Interviewer: The target is a DUF2199 domain-containing protein from Bacteroidota, possibly just one domain of it.

Its sequence is: MPLCFGNEYPAYYYAVPPDEREQRIEYGGSWCYVDEEHFFHRGRLTIPIIDYHEDLVFNVWTTISEDNFCLRMDLWEDPNRINQEPYFGWMQTDVPTYGKTISLKTIAIEQELGLIPEIKMIEENHPLTLDQENGITFEKATAIVNEIMKIQHGKS

The starting design is an 86-residue minibinder: SLIEEIIEALEEIVEELQEEGQEVYDKYEAVKSMAEEEGGGPLREALEALAQRLKKEYNRYSIAIFKIRMVIKALEEILAILEGLQ

Predicted starting complex, target first:
């Protein structure tokens, strides 16, 4: 059963008209910025599965301030980056089955070199925050995965 | 090899950008310190605006350096592939 899902671009990417994207957007595998003004980075949102040995993972995009983006770039190959304070951001991915998740509050926590940051939801009382904090059962994880698979097959 | 020469040239550009960026960062730190010593009012606001412009200038160096480092990494990967073929 697949336990890792993700989108290729932040939501803001799609707000840029297609014929303007090449001129206005710079991007890599886990970073993106638009107009040298709006900055984004990819992170790993982990939801613990209480009664299973793997977790449910969403690869998501969040906003990041220009200053924090540049700090991440400066520390890109610095193993001590794991000691940085978390970076605040606004969610830029609609996480499937969790309703509207765009613009929810997040923090990004640096990981060892080669890994994208871990994303922690800090938006109070949202189902995604609660599931991440409390974990979910394998039964709920299976239901989520089945629903995501139905959406992907219905669109492809 | 040509690839090694390009990598060396790019590394020299990075070093030059790092030095220039450090000069801008030092000015930013100085202006920021001056702003923090002001209690409030128009002078503090002007110093904070200047500090913000200097930090934005520094950020341009930071981004440029990062992008060049990504090109260097790509060239190093190509070089390793070519050396493995021999």
């Amino acid at each position: 059963m697949p336990l890792c899902f993700g989108n290729e671009y932040p939501a803001y990417y799609y707000a840029v008209p297609p014929d303007e994207r090449e001129q206005r957007i710079e991007y890599g595998g886990s970073w993106c910025y638009v107009d040298e003004e709006h900055f984004f980075h990819r992170g790993r949102l982990t939801i613990p599965i209480i009664d299973y040995h793997e977790d449910l993972v969403f690869n998501v995009w969040t906003t990041i301030s220009e200053d924090n983006f540049c700090l991440r770039m400066d520390l890109w190959e610095d193993p001590n980056r794991i000691n940085q304070e978390p970076y605040f951001g606004w969610m830029q991915t609609d996480v499937p089955t969790y309703g509207k998740t765009i613009s929810l509050k997040t923090i990004a926590i640096e990981q060892e070199l080669g890994l994208i940051p871990e994303i922690k939801m800090i938006e109070e009382n949202h189902p995604l925050t609660l599931d991440q904090e409390n974990g979910i059962t394998f039964e709920k994880a299976t239901a989520i995965v089945n629903e995501i698979m139905k959406i992907q097959h219905g669109k492809s | 090899s040509l690839i090694e020469e390009i990598i060396e040239a790019l590394e020299e550009i990075v070093e030059e950008l790092q030095e220039e960026g450090q000069e801008v960062y030092d000015k930013y730190e100085a202006v920021k310190s001056m702003a923090e010593e002001e209690g409030g009012g128009p002078l503090r606001e002007a110093l904070e605006a200047l500090a913000q412009r200097l930090k934005k200038e520094y950020n341009r160096y930071s981004i440029a350096i990062f992008k060049i480092r990504m090109v260097i990494k790509a060239l190093e990967e190509i070089l390793a592939i070519l050396e493995g073929l021999q």

What is the site like?

Designer: It has a helical part, with target residues E66, D67, C70, M73 and D74, and strands carrying E26, W31, Y33 and F39. It therefore mixes acidic side chains with hydrophobic ones. The binder meets it with its second helix. All the structures and binding effects here come from computation, not measurement.

Interviewer: The first round mutates the binder with R44Y. Does that hurt binding?

Designer: No, predicted binding is essentially unchanged. Position 44 is on helix 2, but neither arginine nor tyrosine keeps in touch with the target there. The starting design remains the running best.

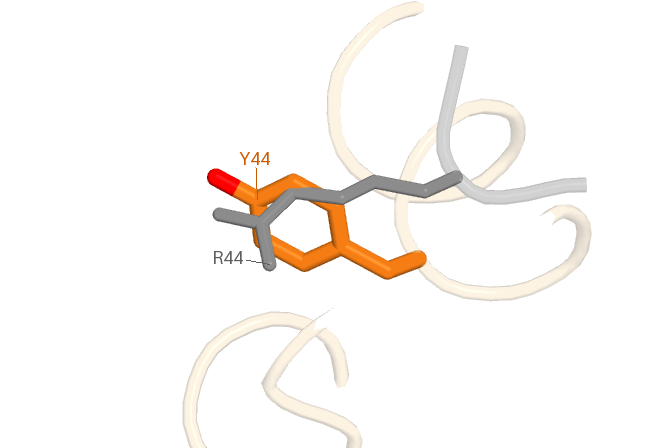
R44Y has no target residue near enough to draw; close-ups show the old side chain in gray, the new one in orange and target residues in blue. Dashes in these pictures mark polar contacts in a single prediction; a bond that most other predictions lack is treated as absent in the text.

Interviewer: Would F66M make the binder better?

Designer: Probably not; it looks worse, so it is set aside. The binder's F66, on helix 2, rests against target W31, M73 and W76. Methionine keeps the first two and trades W76 for F69. Elsewhere, binder K56 and M70 gain packing, but S62 loses its hydrogen bond to the backbone of target C70. A flexible side chain may hold this hydrophobic patch less firmly.

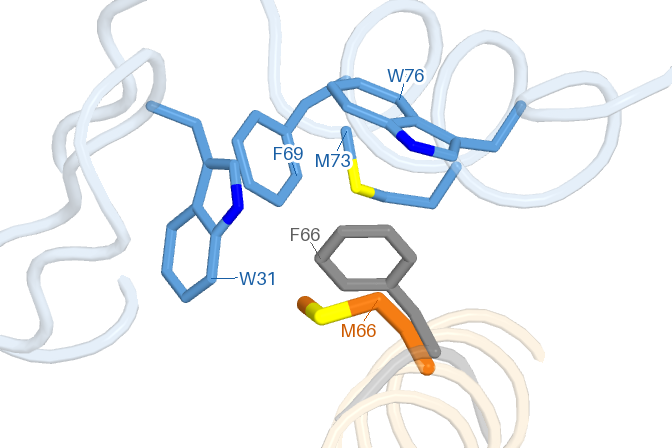
F66M is shown with target W31, F69, M73 and W76.

Interviewer: Which better describes K55Q: a stronger binder than the running best, or a weaker one?

Designer: Neither; it is predicted to bind equivalently and isn't kept. This helix 2 lysine forms a salt bridge with target D67, whereas glutamine simply lies against it. That particular charge pair seems dispensable.

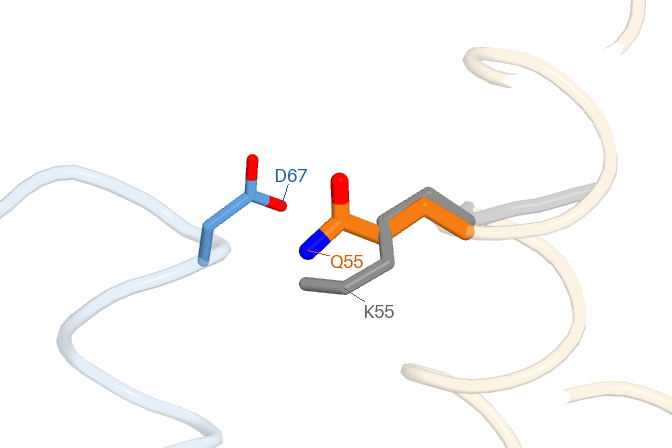
K55Q is shown with target D67.

Interviewer: Should I prioritize K56Y when choosing which binders to make?

Designer: No, deprioritize it; predicted binding falls sharply. Binder K56, also on helix 2, pairs with the charge of target E66. Tyrosine leaves the binder without a reliable placement, so its contacts can't be read. A bulky, neutral ring is plausibly a poor substitute for a positive charge beside that acid.

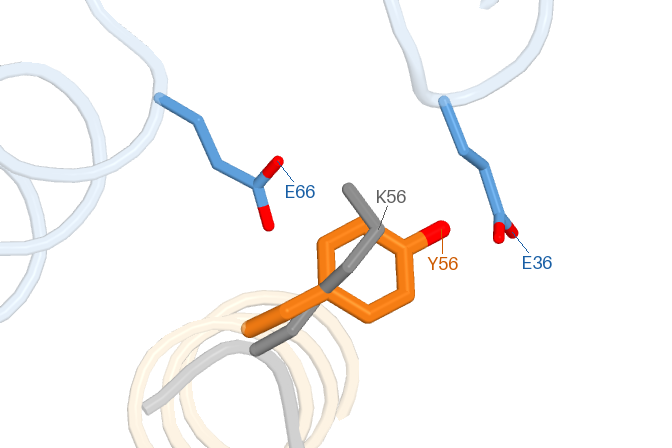
K56Y is laid onto the earlier design's pose, with target E36 and E66.

Interviewer: Does E37A hurt the binder's binding?

Designer: No, it comes out about the same in the predictions, and the running best stands. Position 37 is on helix 1, where neither glutamate nor alanine makes a lasting contact with the target.

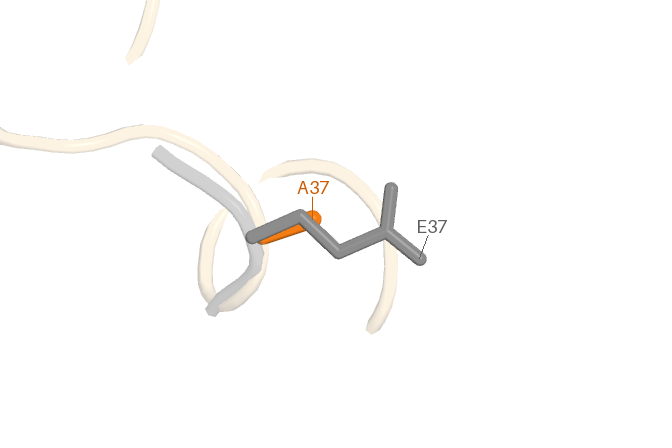
E37A is shown with no target residue in drawing range.

Interviewer: Would N59L improve the binder?

Designer: Probably not; it looks far worse and is dropped. From helix 2, binder N59 hydrogen-bonds to target E66 and D67 while nestling against E66 and C70. Leucine is similar in size, but its side chain can't form hydrogen bonds, and no dependable complex emerges. It may cover those acids without offering them a polar partner.

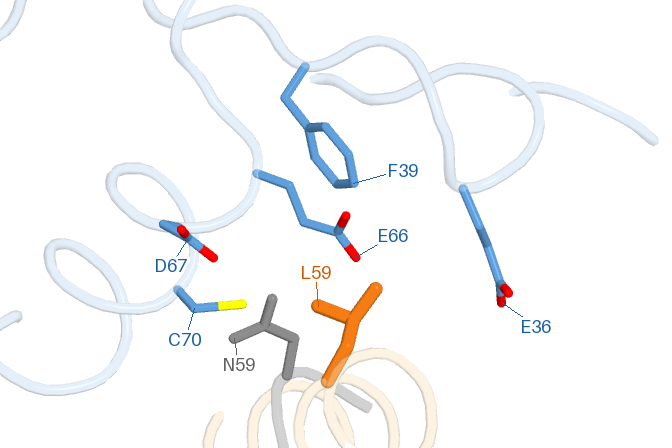
N59L is shown with target E36, F39, E66, D67 and C70.

Interviewer: Is the Y58K variant a stronger or a weaker binder than the running best?

Designer: A stronger one, by prediction, and it becomes the running best. The helix 2 tyrosine hydrogen-bonds to target D74, and lysine turns that into a salt bridge. Meanwhile the binder loses K55's bridge to D67, S62's bond to the C70 backbone and I63's contact with Y33. Giving D74 an opposite charge apparently outweighs those losses.

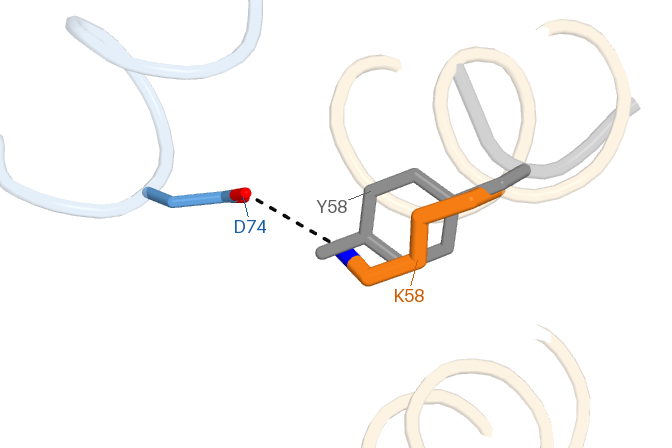
Y58K is shown with target D74.

Interviewer: Should I prioritize adding F66V to that design?

Designer: Yes; computed binding rises, so the running best now carries Y58K+F66V. Valine still touches target W31 and M73, though not W76. Binder K56 gains a salt bridge to target D67 and binder K67 gains one to E36, while binder K73 loses its bridge to E77. Valine is shorter and less flexible than methionine, so it may fill the patch while letting the helix settle differently.

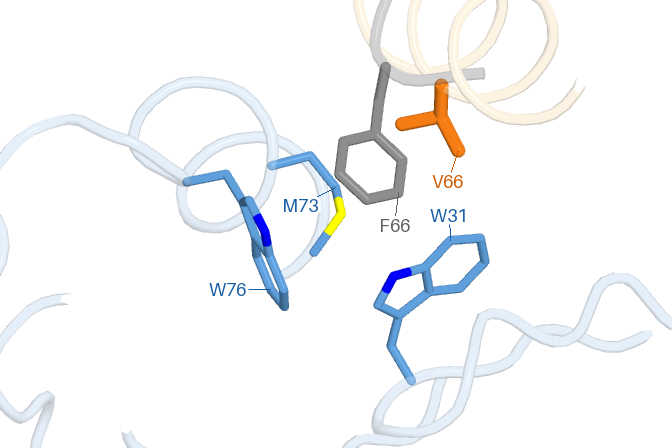
F66V is shown with target W31, M73 and W76.

Interviewer: Does K56N hurt binding?

Designer: Yes, it is predicted to, so lysine stays. Binder K56 now bridges both target E66 and D67, whereas asparagine holds on to nothing. Binder N59 also loses its hydrogen bond to E66, although I63 picks up target F69. Together with the tyrosine result, this suggests the position needs a positive charge on a long side chain.

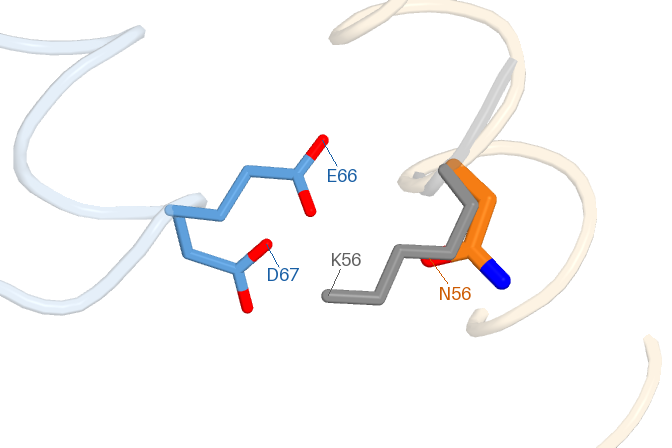
K56N is shown with target E66 and D67.

Interviewer: Would K67Y make the binder better?

Designer: Probably not; it looks worse and isn't carried forward. The binder's K67, on helix 2, forms a salt bridge with E36 in a target loop. Tyrosine gives that up and only grazes target E26, which seems too little compensation.

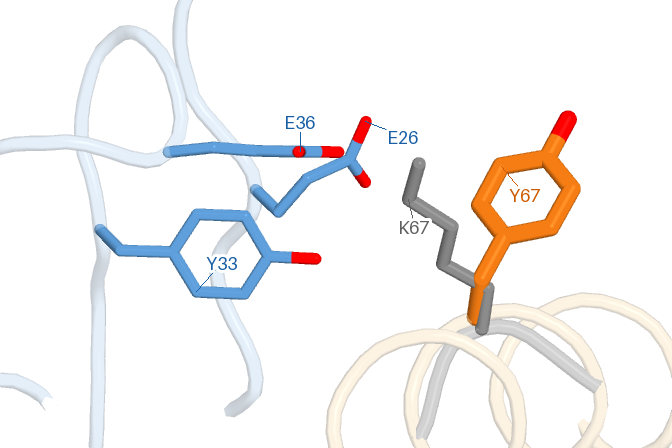
K67Y is shown with target E26, Y33 and E36.

Interviewer: Which describes L85E: stronger than the running best, or weaker?

Designer: Neither; modelled binding is equivalent, and leucine stays. At the far end of helix 2, neither side chain engages the target, which probably explains why the added charge matters little.

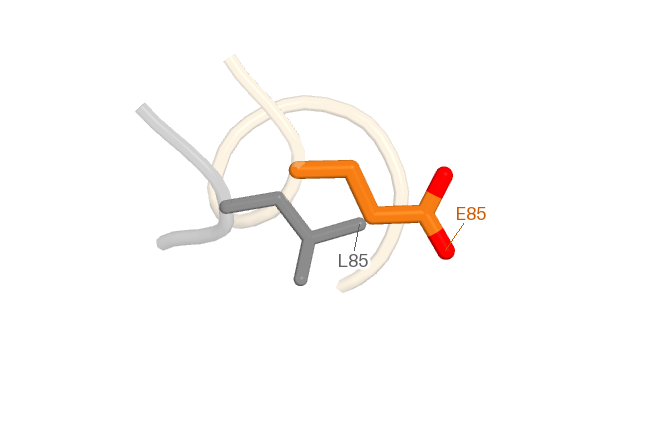
L85E is shown without target residues, as none is close enough.

Interviewer: Should I prioritize G40S?

Designer: There's no particular reason to; expected binding is unchanged, as is the running best. This residue is in a binder loop and has no persistent target partner as either glycine or serine.

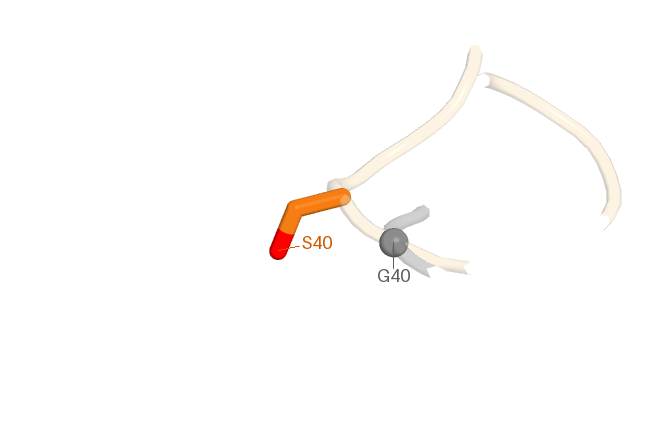
G40S is shown with no target residue near enough to include.

Interviewer: Does S62P hurt binding?

Designer: Yes, badly, according to the prediction, so serine stays. Binder S62 sits against target C70 and hydrogen-bonds to D74. With proline, the bound arrangement becomes uncertain. Proline removes the hydroxyl and lacks the backbone NH that a helix relies on, so it may also distort helix 2 in the middle of the interface.

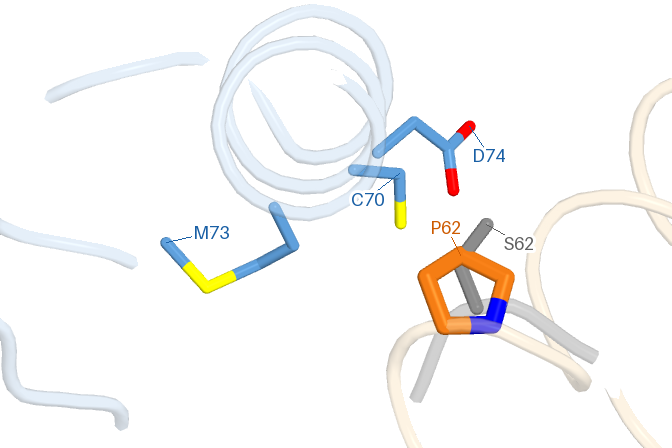
S62P is shown with target C70, M73 and D74.

Interviewer: Would A74G improve the binder?

Designer: Probably not; it looks unchanged and isn't adopted. The binder's position 74 is on helix 2 but makes no consistent target contact either way. Glycine tends to loosen helices, though no clear cost shows here.

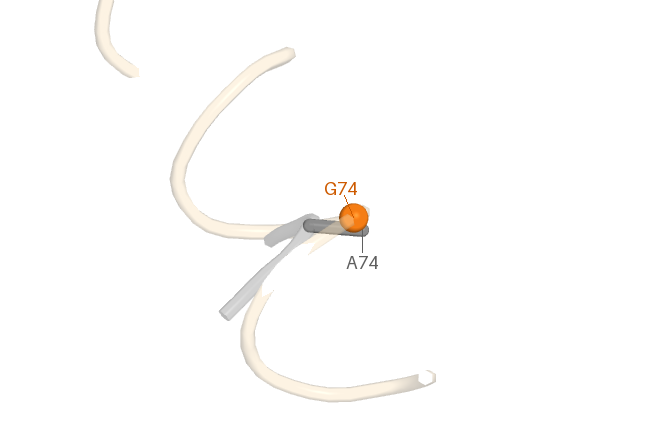
A74G is shown with no target residue close enough to draw.

Interviewer: Is K67W stronger or weaker than the running best?

Designer: It is predicted to be weaker, so the binder keeps its lysine. The salt bridge to target E36 disappears, and tryptophan merely brushes E26 and Y33. As with tyrosine, aromatic surface seems unable to replace the charge.

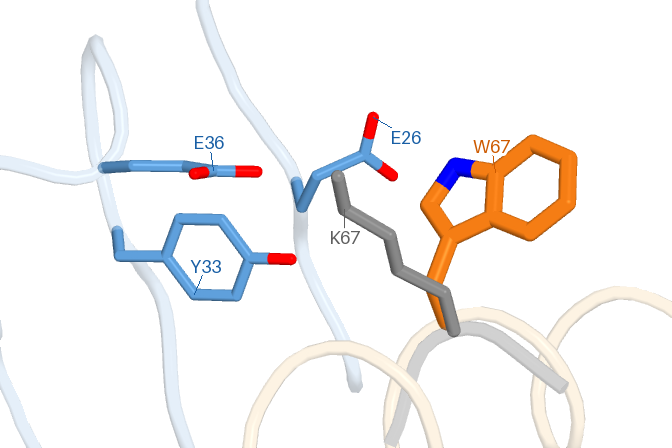
K67W is shown with target E26, Y33 and E36.

Interviewer: Which design is best overall?

Designer: Y58K+F66V. It is predicted to bind far better than the starting design, and its interface is modelled with confidence.

Its sequence is: SLIEEIIEALEEIVEELQEEGQEVYDKYEAVKSMAEEEGGGPLREALEALAQRLKKEKNRYSIAIVKIRMVIKALEEILAILEGLQ

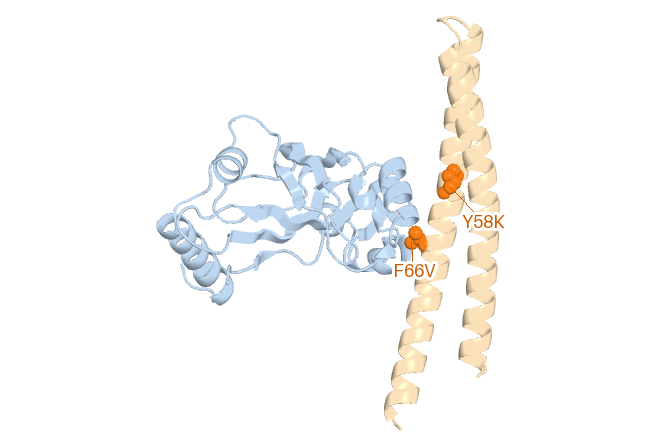
The whole final complex shows the target in pale blue and the binder in pale orange, with the Y58K+F66V side chains as orange spheres.

Interviewer: So what does this target want from a binder?

Designer: The predictions favor a helix that meets the target's acids with positive charges: binder K56 for E66 and D67, K58 for D74, and K67 for E36. Among these they favor small hydrogen-bonding residues, with binder N59 serving target E66 and D67, and S62 serving D74.

The hydrophobic contacts come from binder I63 on target F39 and C70, V66 on W31 and M73, and M70 on W31. Of those three positions only 66 is varied, and compact valine fares best, though only in the company of Y58K.

The binder's position 55 tolerates glutamine, and the mutations away from the interface make little difference. The predictions argue against neutral replacements for binder K56, aromatic rings at 67, leucine at 59, methionine at 66, and proline in the middle of the binding helix.